Engineer: What surface of the target does the binder cover?

Analyst: A helical face of beta-lactamase HcpC from an unclassified Pseudoalteromonas, possibly one domain of the protein, where hydrophobic side chains lie among polar and charged ones. All structures and binding outcomes here are computed, and none has been measured.

Engineer: The target sequence is MLEQNPELTPETQALIEKAQRGDADAQCNLGLMYINGQGVAQSDEKAVEYYHLAAEQGNALGQCNLGVMYKRGKGVAQSDEKAVKYYQLAAGQGNALGQCNLGVMYERGKGVAQSDESG

The starting binder, a nanobody, is EVQLQASGGGLVQAGGSLRLSCAASGRSLSLFSFAWFRQAPGKEREFVTAISWNGGSTSYTDSVKGRFTISRDNAKNTVYLEMNSLKPEDTAVYYCATIPDGFFGLSQDENDYDYWGQGTQVTVSS

Folding the sequences together gives this model.
């Protein structure tokens, strides 16, 4: 039996149901809604929960956003190493934001050995 | 390496206007969000405003709403802060800062920002 919340719009409830059934895009979209408190009460912990589910299914945006949650310590204990892990997964799939975030981590020496290669 | 250069500060009378610029170089920042922070004498640095990578979202601290406007020109790799109706309380060094954008809500936490400019002084006389 699906939980009902009379304050939720039908569109938001449908998205929640899709995410609960394992749709990775819905899980990522719902994570963003929890970050912003849009259509749902704001919760970093709920956002991490849905990003983690999407990331486990290989959703590149979910992997990248979970990396941001670890980098900032939002809804999880802060960890540059875990952030890099998830950025690497997203970047390995060609996700531009994942590549960008990973590059910043390398340039700043966060969660990685700082690169000393020339040219 | 990303480099940010803030400029446009100066001395202005209360009620006046200034426009700050933050020019970025070193790489394309088209996937980055930007923020302005300020630090008044004897106070901790505080959030002023932020703008998302595509300019679609902005955030303002309450004391500047309606008076300050953040904007960006990605073709020029530059972010602007238009400051109107300036008050002596706006006197501070203004810093621009940037982080990669995740389509996240804009961060007001200075510790989230990866790159910082040197700052530009704004002095508002009464």
């Amino acid at each position: 039996m699906l939980e009902q919340n009379p304050e939720l719009t039908p569109e938001t409830q449908a998205l929640i149901e899709k995410a609960q059934r394992g749709d990775a895009d819905a899980q990522c979209n719902l994570g963003l809604m929890y970050i912003n408190g849009q259509g749902v009460a704001q919760s970093d912990e709920k956002a991490v929960e849905y990003y983690h589910l999407a990331a486990e299914q290989g959703n590149a945006l979910g992997q990248c956003n979970l990396g941001v949650m670890y980098k900032r310590g939002k809804g999880v204990a802060q960890s540059d190493e875990k952030a890099v892990k998830y950025y690497q997964l997203a970047a390995g799939q060609g996700n531009a934001l994942g590549q960008c975030n990973l590059g910043v981590m390398y340039e700043r020496g966060k969660g990685v050995a700082q690169s000393d290669e020339s040219g | 390496e990303v480099q940010l250069q803030a400029s446009g500060g100066g001395l202005v009378q209360a009620g006046g206007s200034l426009r700050l610029s933050c020019a970025a170089s070193g790489r394309s920042l088209s996937l980055f969000s930007f923020a302005w922070f300020r630090q008044a004498p004897g106070k901790e640095r505080e959030f002023v405003t932020a703008i998302s990578w595509n300019g679609g979202s902005t955030s303002y601290t309450d004391s500047v709403k309606g008076r300050f406007t953040i904007s960006r020109d990605n073709a020029k790799n530059t972010v602007y802060l238009e400051m109107n109706s300036l008050k002596p309380e706006d006197t501070a060094v203004y810093y621009c800062a940037t982080i990669p954008d995740g389509f996240f809500g804009l961060s007001q936490d200075e510790n989230d920002y990866d790159y910082w400019g040197q700052g530009t002084q704004v002095t508002v006389s009464s």

Numbering is sequential along each chain, with no antibody scheme. Each round edits the incumbent, the best binder so far. First, Arg27Leu replaces a CDR1 arginine that forms a salt bridge with target Glu107. Does it enhance binding?

Analyst: No, predicted binding falls sharply, and the starting design stays. The variant has no reliable pose. Leucine cannot pair with a carboxylate, so the lost charge is a plausible cause.

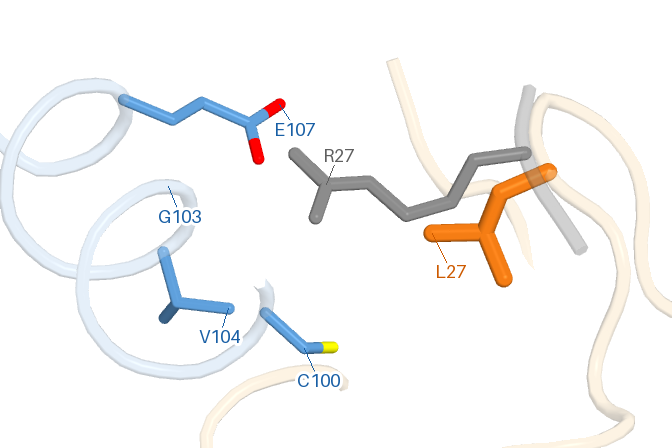
Arg27Leu beside target Val104 and Glu107, with the old side chain gray, the new one orange and target residues blue. The close-ups each come from a single predicted structure, whose polar contacts are dashed; the text follows the consensus of the predictions, so the two can differ.

Engineer: Binder Phe32, in CDR1, rests on target Cys100 and Val104, while Gly102, in CDR3, grazes target Asn65 and Leu97. Is Phe32Asn + Gly102Ile likely to hurt?

Analyst: Yes, it likely hurts badly, and the pair is dropped. The model cannot place this binder with confidence. Asparagine may cover a hydrophobic patch poorly, or isoleucine may crowd the loop, but the two effects cannot be separated.

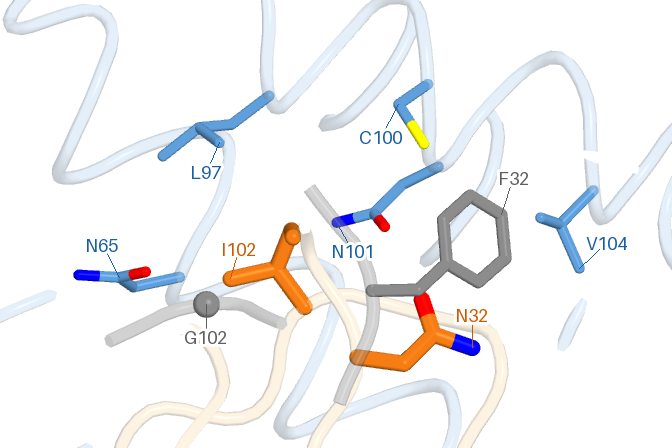
Phe32Asn + Gly102Ile with target Asn65, Leu97, Cys100 and Val104.

Engineer: Characterise Ile99Glu. This CDR3 isoleucine only brushes target Arg72.

Analyst: Neutral: predicted binding is about the same, so the incumbent stands. Binder Glu99 and Asp112 both gain salt bridges to target Arg72, while the backbone of binder Gly105 loses its hydrogen bond to target Asn36. The gains and the loss may offset each other.

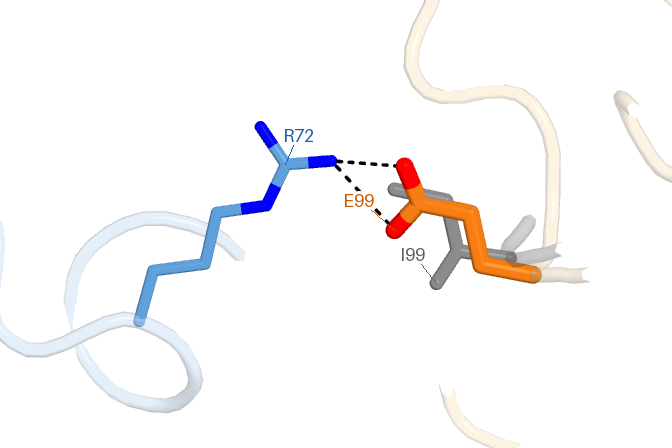
Ile99Glu beside target Arg72.

Engineer: Asp114, in CDR3, forms salt bridges with target Lys71, Arg108 and Lys110. It also packs against target Val104 and Arg108, with a backbone hydrogen bond to the latter. Does Asp114Val improve binding?

Analyst: No, it is predicted to bind far worse and is set aside. No dependable pose emerges. Valine leaves a cluster of positive charges without their acidic partner, which probably explains the loss.

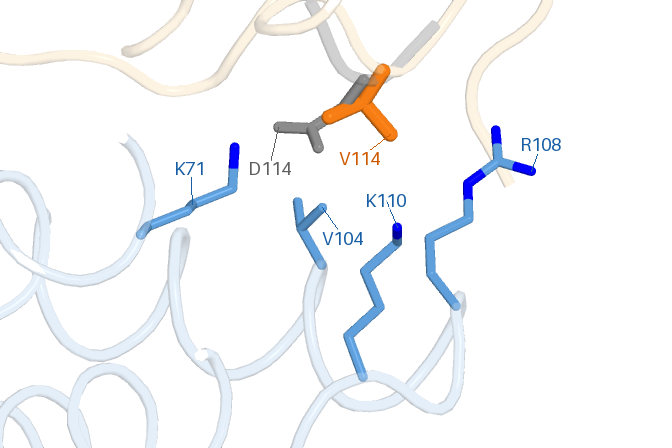
Asp114Val among target Lys71, Val104, Arg108 and Lys110.

Engineer: Would Gly102Thr harm the interaction? That is the glycine skimming target Asn65 and Leu97.

Analyst: No, it is expected to help, and this becomes the incumbent. Thr102 packs against target Val68. Binder Asp112 gains the bridge to target Arg72, and binder Gly105 loses its bond to target Asn36. The same exchange accompanied the neutral Ile99Glu, so the benefit more likely comes from threonine filling space beside the valine or steadying the loop.

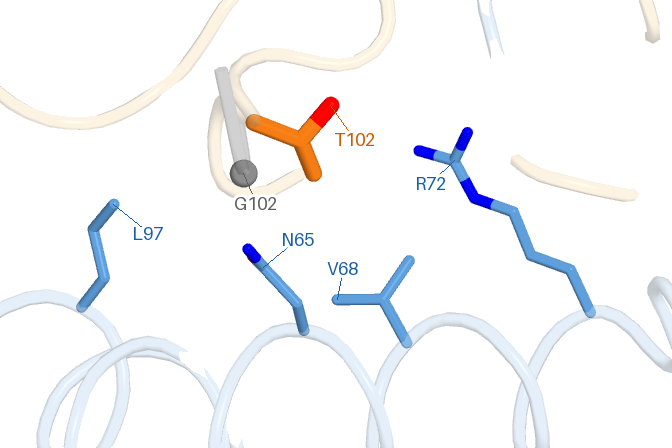
Gly102Thr with target Asn65, Val68, Arg72 and Leu97.

Engineer: What is the effect of Leu31Tyr + Phe104Leu? Leu31, in CDR1, lies against target Ala96 and Cys100. Phe104, in CDR3, spans target Leu32, Ile35, Tyr51, Asn65, Val68 and Met69.

Analyst: Unfavourable: modelled binding suffers, and neither edit is kept. Tyr31 holds the old contacts and adds target Leu97, but Leu104 keeps only target Tyr51, Asn65 and Val68. Leucine seems too small for that broad, largely hydrophobic patch, though the tyrosine could share the blame.

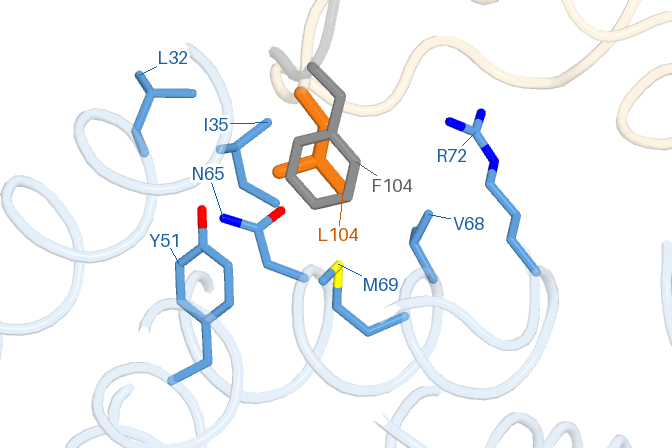
Phe104Leu against target Leu32, Ile35, Tyr51, Val68 and Met69.

Engineer: In the incumbent, binder Arg27 only lightly touches target Gly103, Val104 and Glu107, and binder Phe32 still sits on target Cys100 and Val104. Does Arg27Tyr + Phe32Ile strengthen binding?

Analyst: No, predicted binding is far weaker, with no trustworthy pose, so the incumbent holds. The pair removes a positive charge near target Glu107 and trades a flat ring for a smaller, branched side chain. Either could matter.

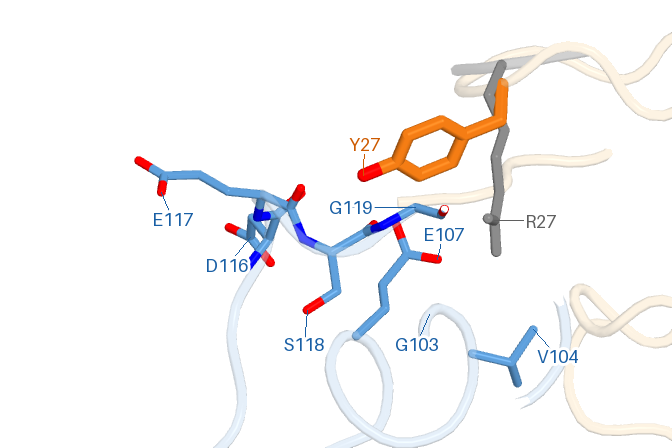
Arg27Tyr, overlaid on the earlier design's pose, near target Gly103, Val104 and Glu107.

Engineer: Tyr115, in CDR3, packs against target Val104, Glu107 and Arg108 and hydrogen-bonds to that glutamate. Is Tyr115Met likely to be damaging?

Analyst: Yes, the predicted loss is large, and the tyrosine stays. Methionine barely reaches target Arg108, and neighbouring binder Asp114 loses its packing on target Val104. A flexible thioether apparently cannot replace a ring that offers both a broad face and a hydroxyl.

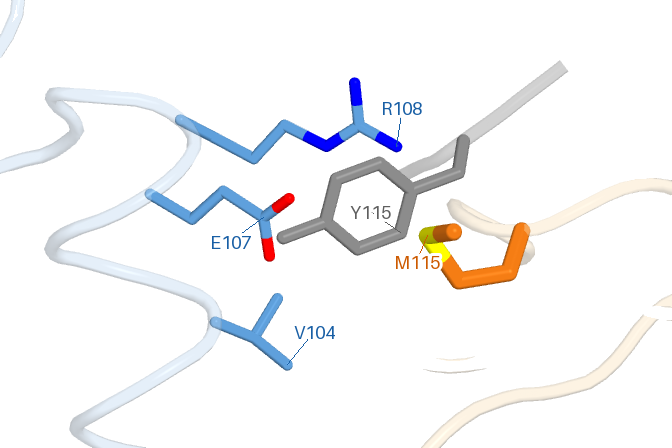
Tyr115Met beside target Val104, Glu107 and Arg108.

Engineer: Describe the effect of Ser107Met. This CDR3 serine has only marginal contact with target Arg72.

Analyst: Unfavourable: computed binding declines, and the edit is discarded. Met107 finds no stable partner, and binder Phe104 no longer packs against target Asn65. The larger side chain may disturb the loop, though the contacts do not show how.

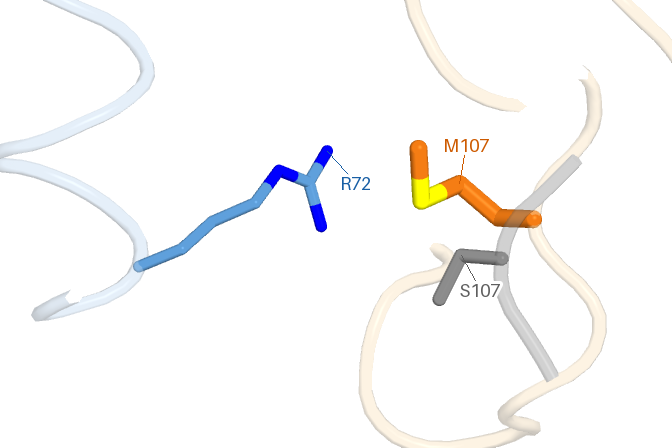
Ser107Met near target Arg72.

Engineer: Phe103, in CDR3, leans on target Leu97. Does Phe103Gln enhance binding?

Analyst: Yes, it is predicted to, and it joins Thr102 in the incumbent. Gln103 packs against target Leu32 and Leu61 and hydrogen-bonds to target Asn65. The site seems to suit a side chain with a slender nonpolar stem for the leucines and a polar tip for the asparagine.

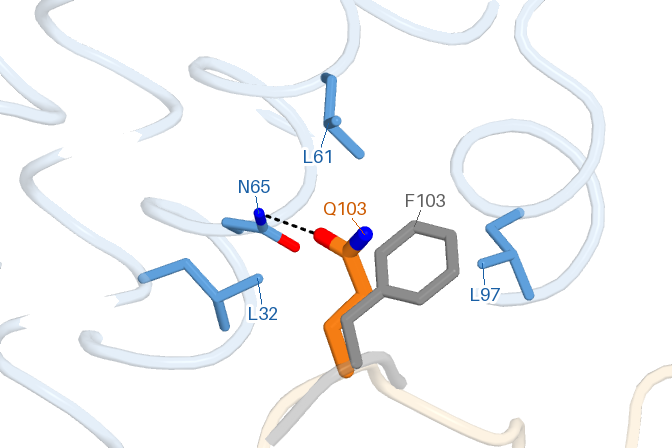
Phe103Gln with target Leu32, Leu61, Asn65 and Leu97.

Engineer: Would Gln103Gly hurt, given those contacts with target Leu32, Leu61 and Asn65?

Analyst: Yes, it probably would, so glutamine remains. Glycine scarcely touches target Leu32, and binder Val2 also loses a backbone hydrogen bond to target Glu107. This suggests glutamine contributes through its own contacts, beyond simply removing the phenyl ring.

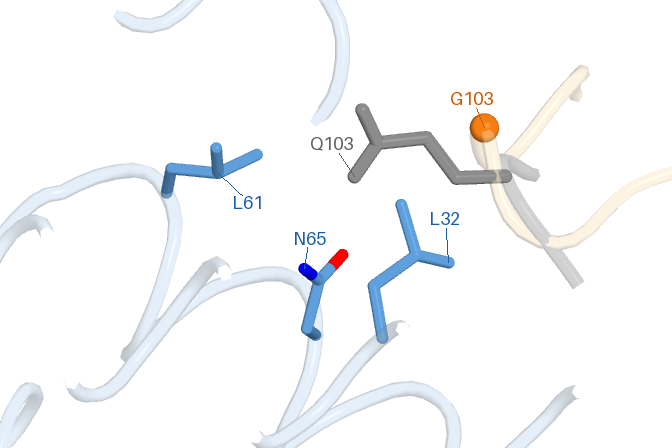
Gln103Gly beside target Leu32, Leu61 and Asn65.

Engineer: Characterise Pro100Ser + Gln103Ile. Pro100, in CDR3, sits against target Cys100, Asn101 and Val104, and Gln103 has the contacts just described.

Analyst: Strongly unfavourable in the prediction, and the incumbent is unchanged. Ser100 trades the packing for a hydrogen bond to target Asn101. Ile103 moves onto target Tyr51, Asn65, Val68 and Met69, the patch binder Phe104 occupied. That phenylalanine gives up target Tyr51 and Asn65 and picks up Arg72 and Lys74. Binder Thr102 leaves target Val68, while binder Asp101 gains a salt bridge to target Arg72. The loop appears to have slipped, perhaps through losing proline's rigidity or because isoleucine competes for the hydrophobic patch.

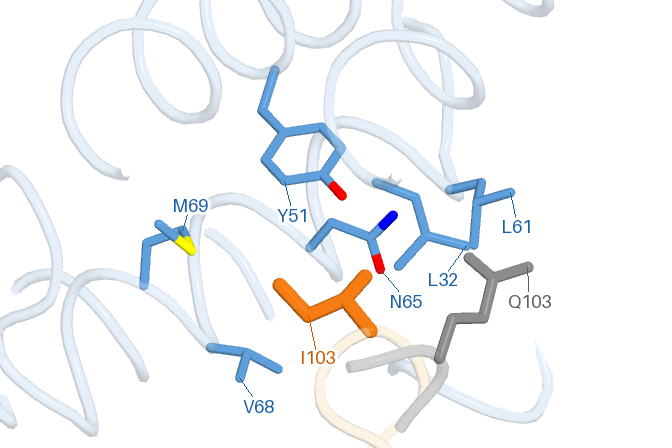
Gln103Ile with target Leu32, Tyr51, Leu61, Asn65, Val68 and Met69.

Engineer: Does Thr102Gly + Gln103Tyr bind better? The threonine rests on target Val68, and the glutamine engages target Leu32, Leu61 and Asn65.

Analyst: No, modelled binding drops steeply, and both incumbent residues stay. Gly102 only grazes target Asn65 and Val68, and Tyr103 only grazes target Leu32 and Leu97. Both positions lose their close fit, consistent with the earlier rounds, though the cost cannot be divided between them.

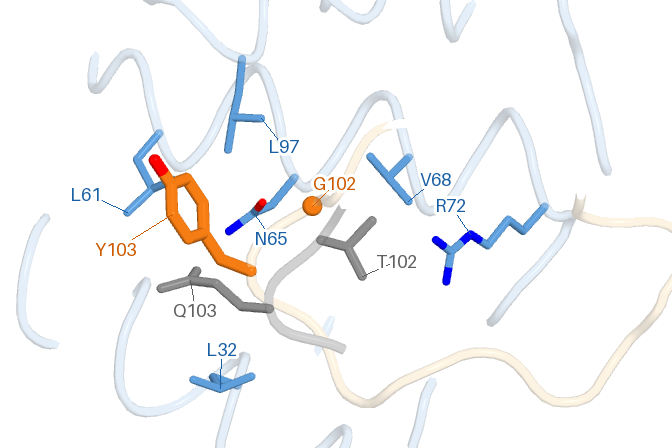
Thr102Gly + Gln103Tyr with target Leu32, Leu61, Asn65, Val68 and Leu97.

Engineer: Binder Phe104 now covers target Ile35, Tyr51, Asn65, Val68 and Met69. Binder Asp114 bridges target Lys71 and Arg108, keeping its packing and backbone bond. Is Phe104Ile + Asp114Ala likely to hurt?

Analyst: Yes, it likely hurts a great deal and is not carried forward. Ile104 misses target Ile35 and Met69, and Ala114 hardly touches target Arg108. Binder Gln103 also shifts toward target Leu97, losing Leu32 and its bond to Asn65. Less hydrophobic coverage and a missing charge are both plausible causes.

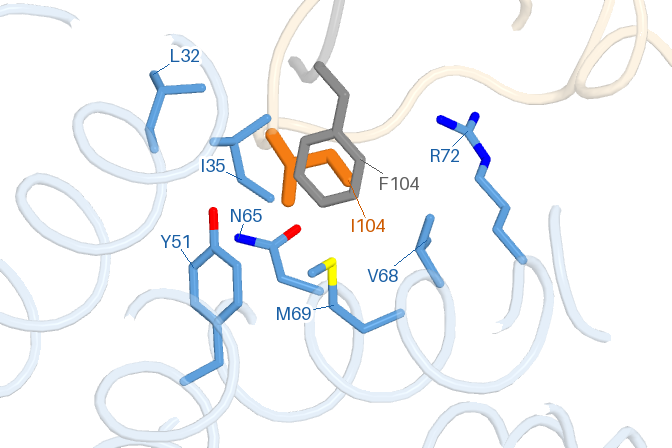
Phe104Ile against target Ile35, Tyr51, Asn65, Val68 and Met69.

Engineer: How does Gly56Ser + Ile99Glu affect binding? Gly56, in CDR2, has no stable target contact, and binder Ile99 still just brushes target Arg72.

Analyst: Favourably: predicted binding improves, and this becomes the incumbent. Ser56 makes no steady contact either, while Glu99 forms a salt bridge with target Arg72. That bridge is the visible gain, but Ile99Glu alone was neutral in the starting design. The serine or the altered CDR3 may make the difference, so neither edit takes sole credit.

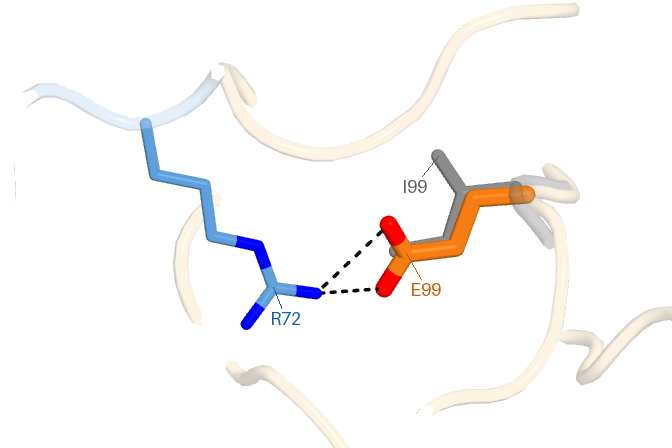
Ile99Glu and target Arg72.

Engineer: Which design is best overall?

Analyst: That one, carrying Gly56Ser + Ile99Glu + Gly102Thr + Phe103Gln. It is predicted to bind far better than the start, with a confidently modelled interface. Its sequence is EVQLQASGGGLVQAGGSLRLSCAASGRSLSLFSFAWFRQAPGKEREFVTAISWNGSSTSYTDSVKGRFTISRDNAKNTVYLEMNSLKPEDTAVYYCATEPDTQFGLSQDENDYDYWGQGTQVTVSS

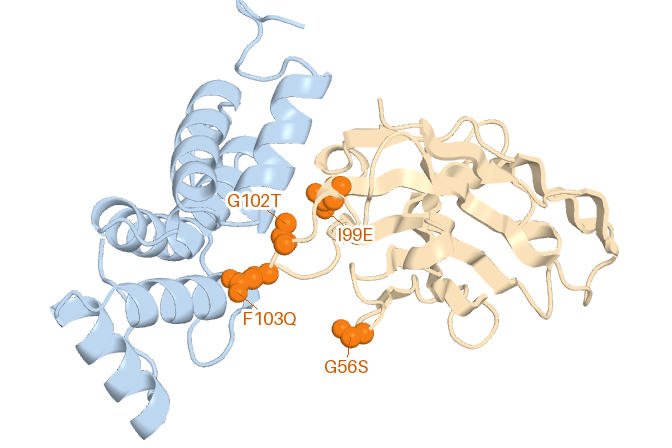
The whole final complex, with the target pale blue, the binder pale orange and side chains that differ from the start as orange spheres.

Engineer: What does this target want from a binder?

Analyst: The predictions favour a CDR3 that matches both its hydrophobic patches and its charges. Binder position 104 appears to need a broad aromatic ring over target Ile35, Tyr51, Val68 and Met69. Beside it, threonine at 102 fits against target Val68, and glutamine at 103 reaches target Leu32, Leu61 and Asn65.

Among the charges, they favour binder Asp114 facing target Lys71 and Arg108, with binder Tyr115 and Arg27 at target Glu107. Acids at binder positions 99 and 112 complement target Arg72, though an added salt bridge does not guarantee a gain. Binder Phe32 and Pro100 cover target Cys100 and Val104 and look worth keeping, although each was changed only alongside another edit.

The predictions argue against removing the charge at binder position 27 or 114, replacing the ring at 115, stripping the side chain from 103, or putting methionine at 107. With less certainty, they also disfavour smaller aliphatic side chains at 104.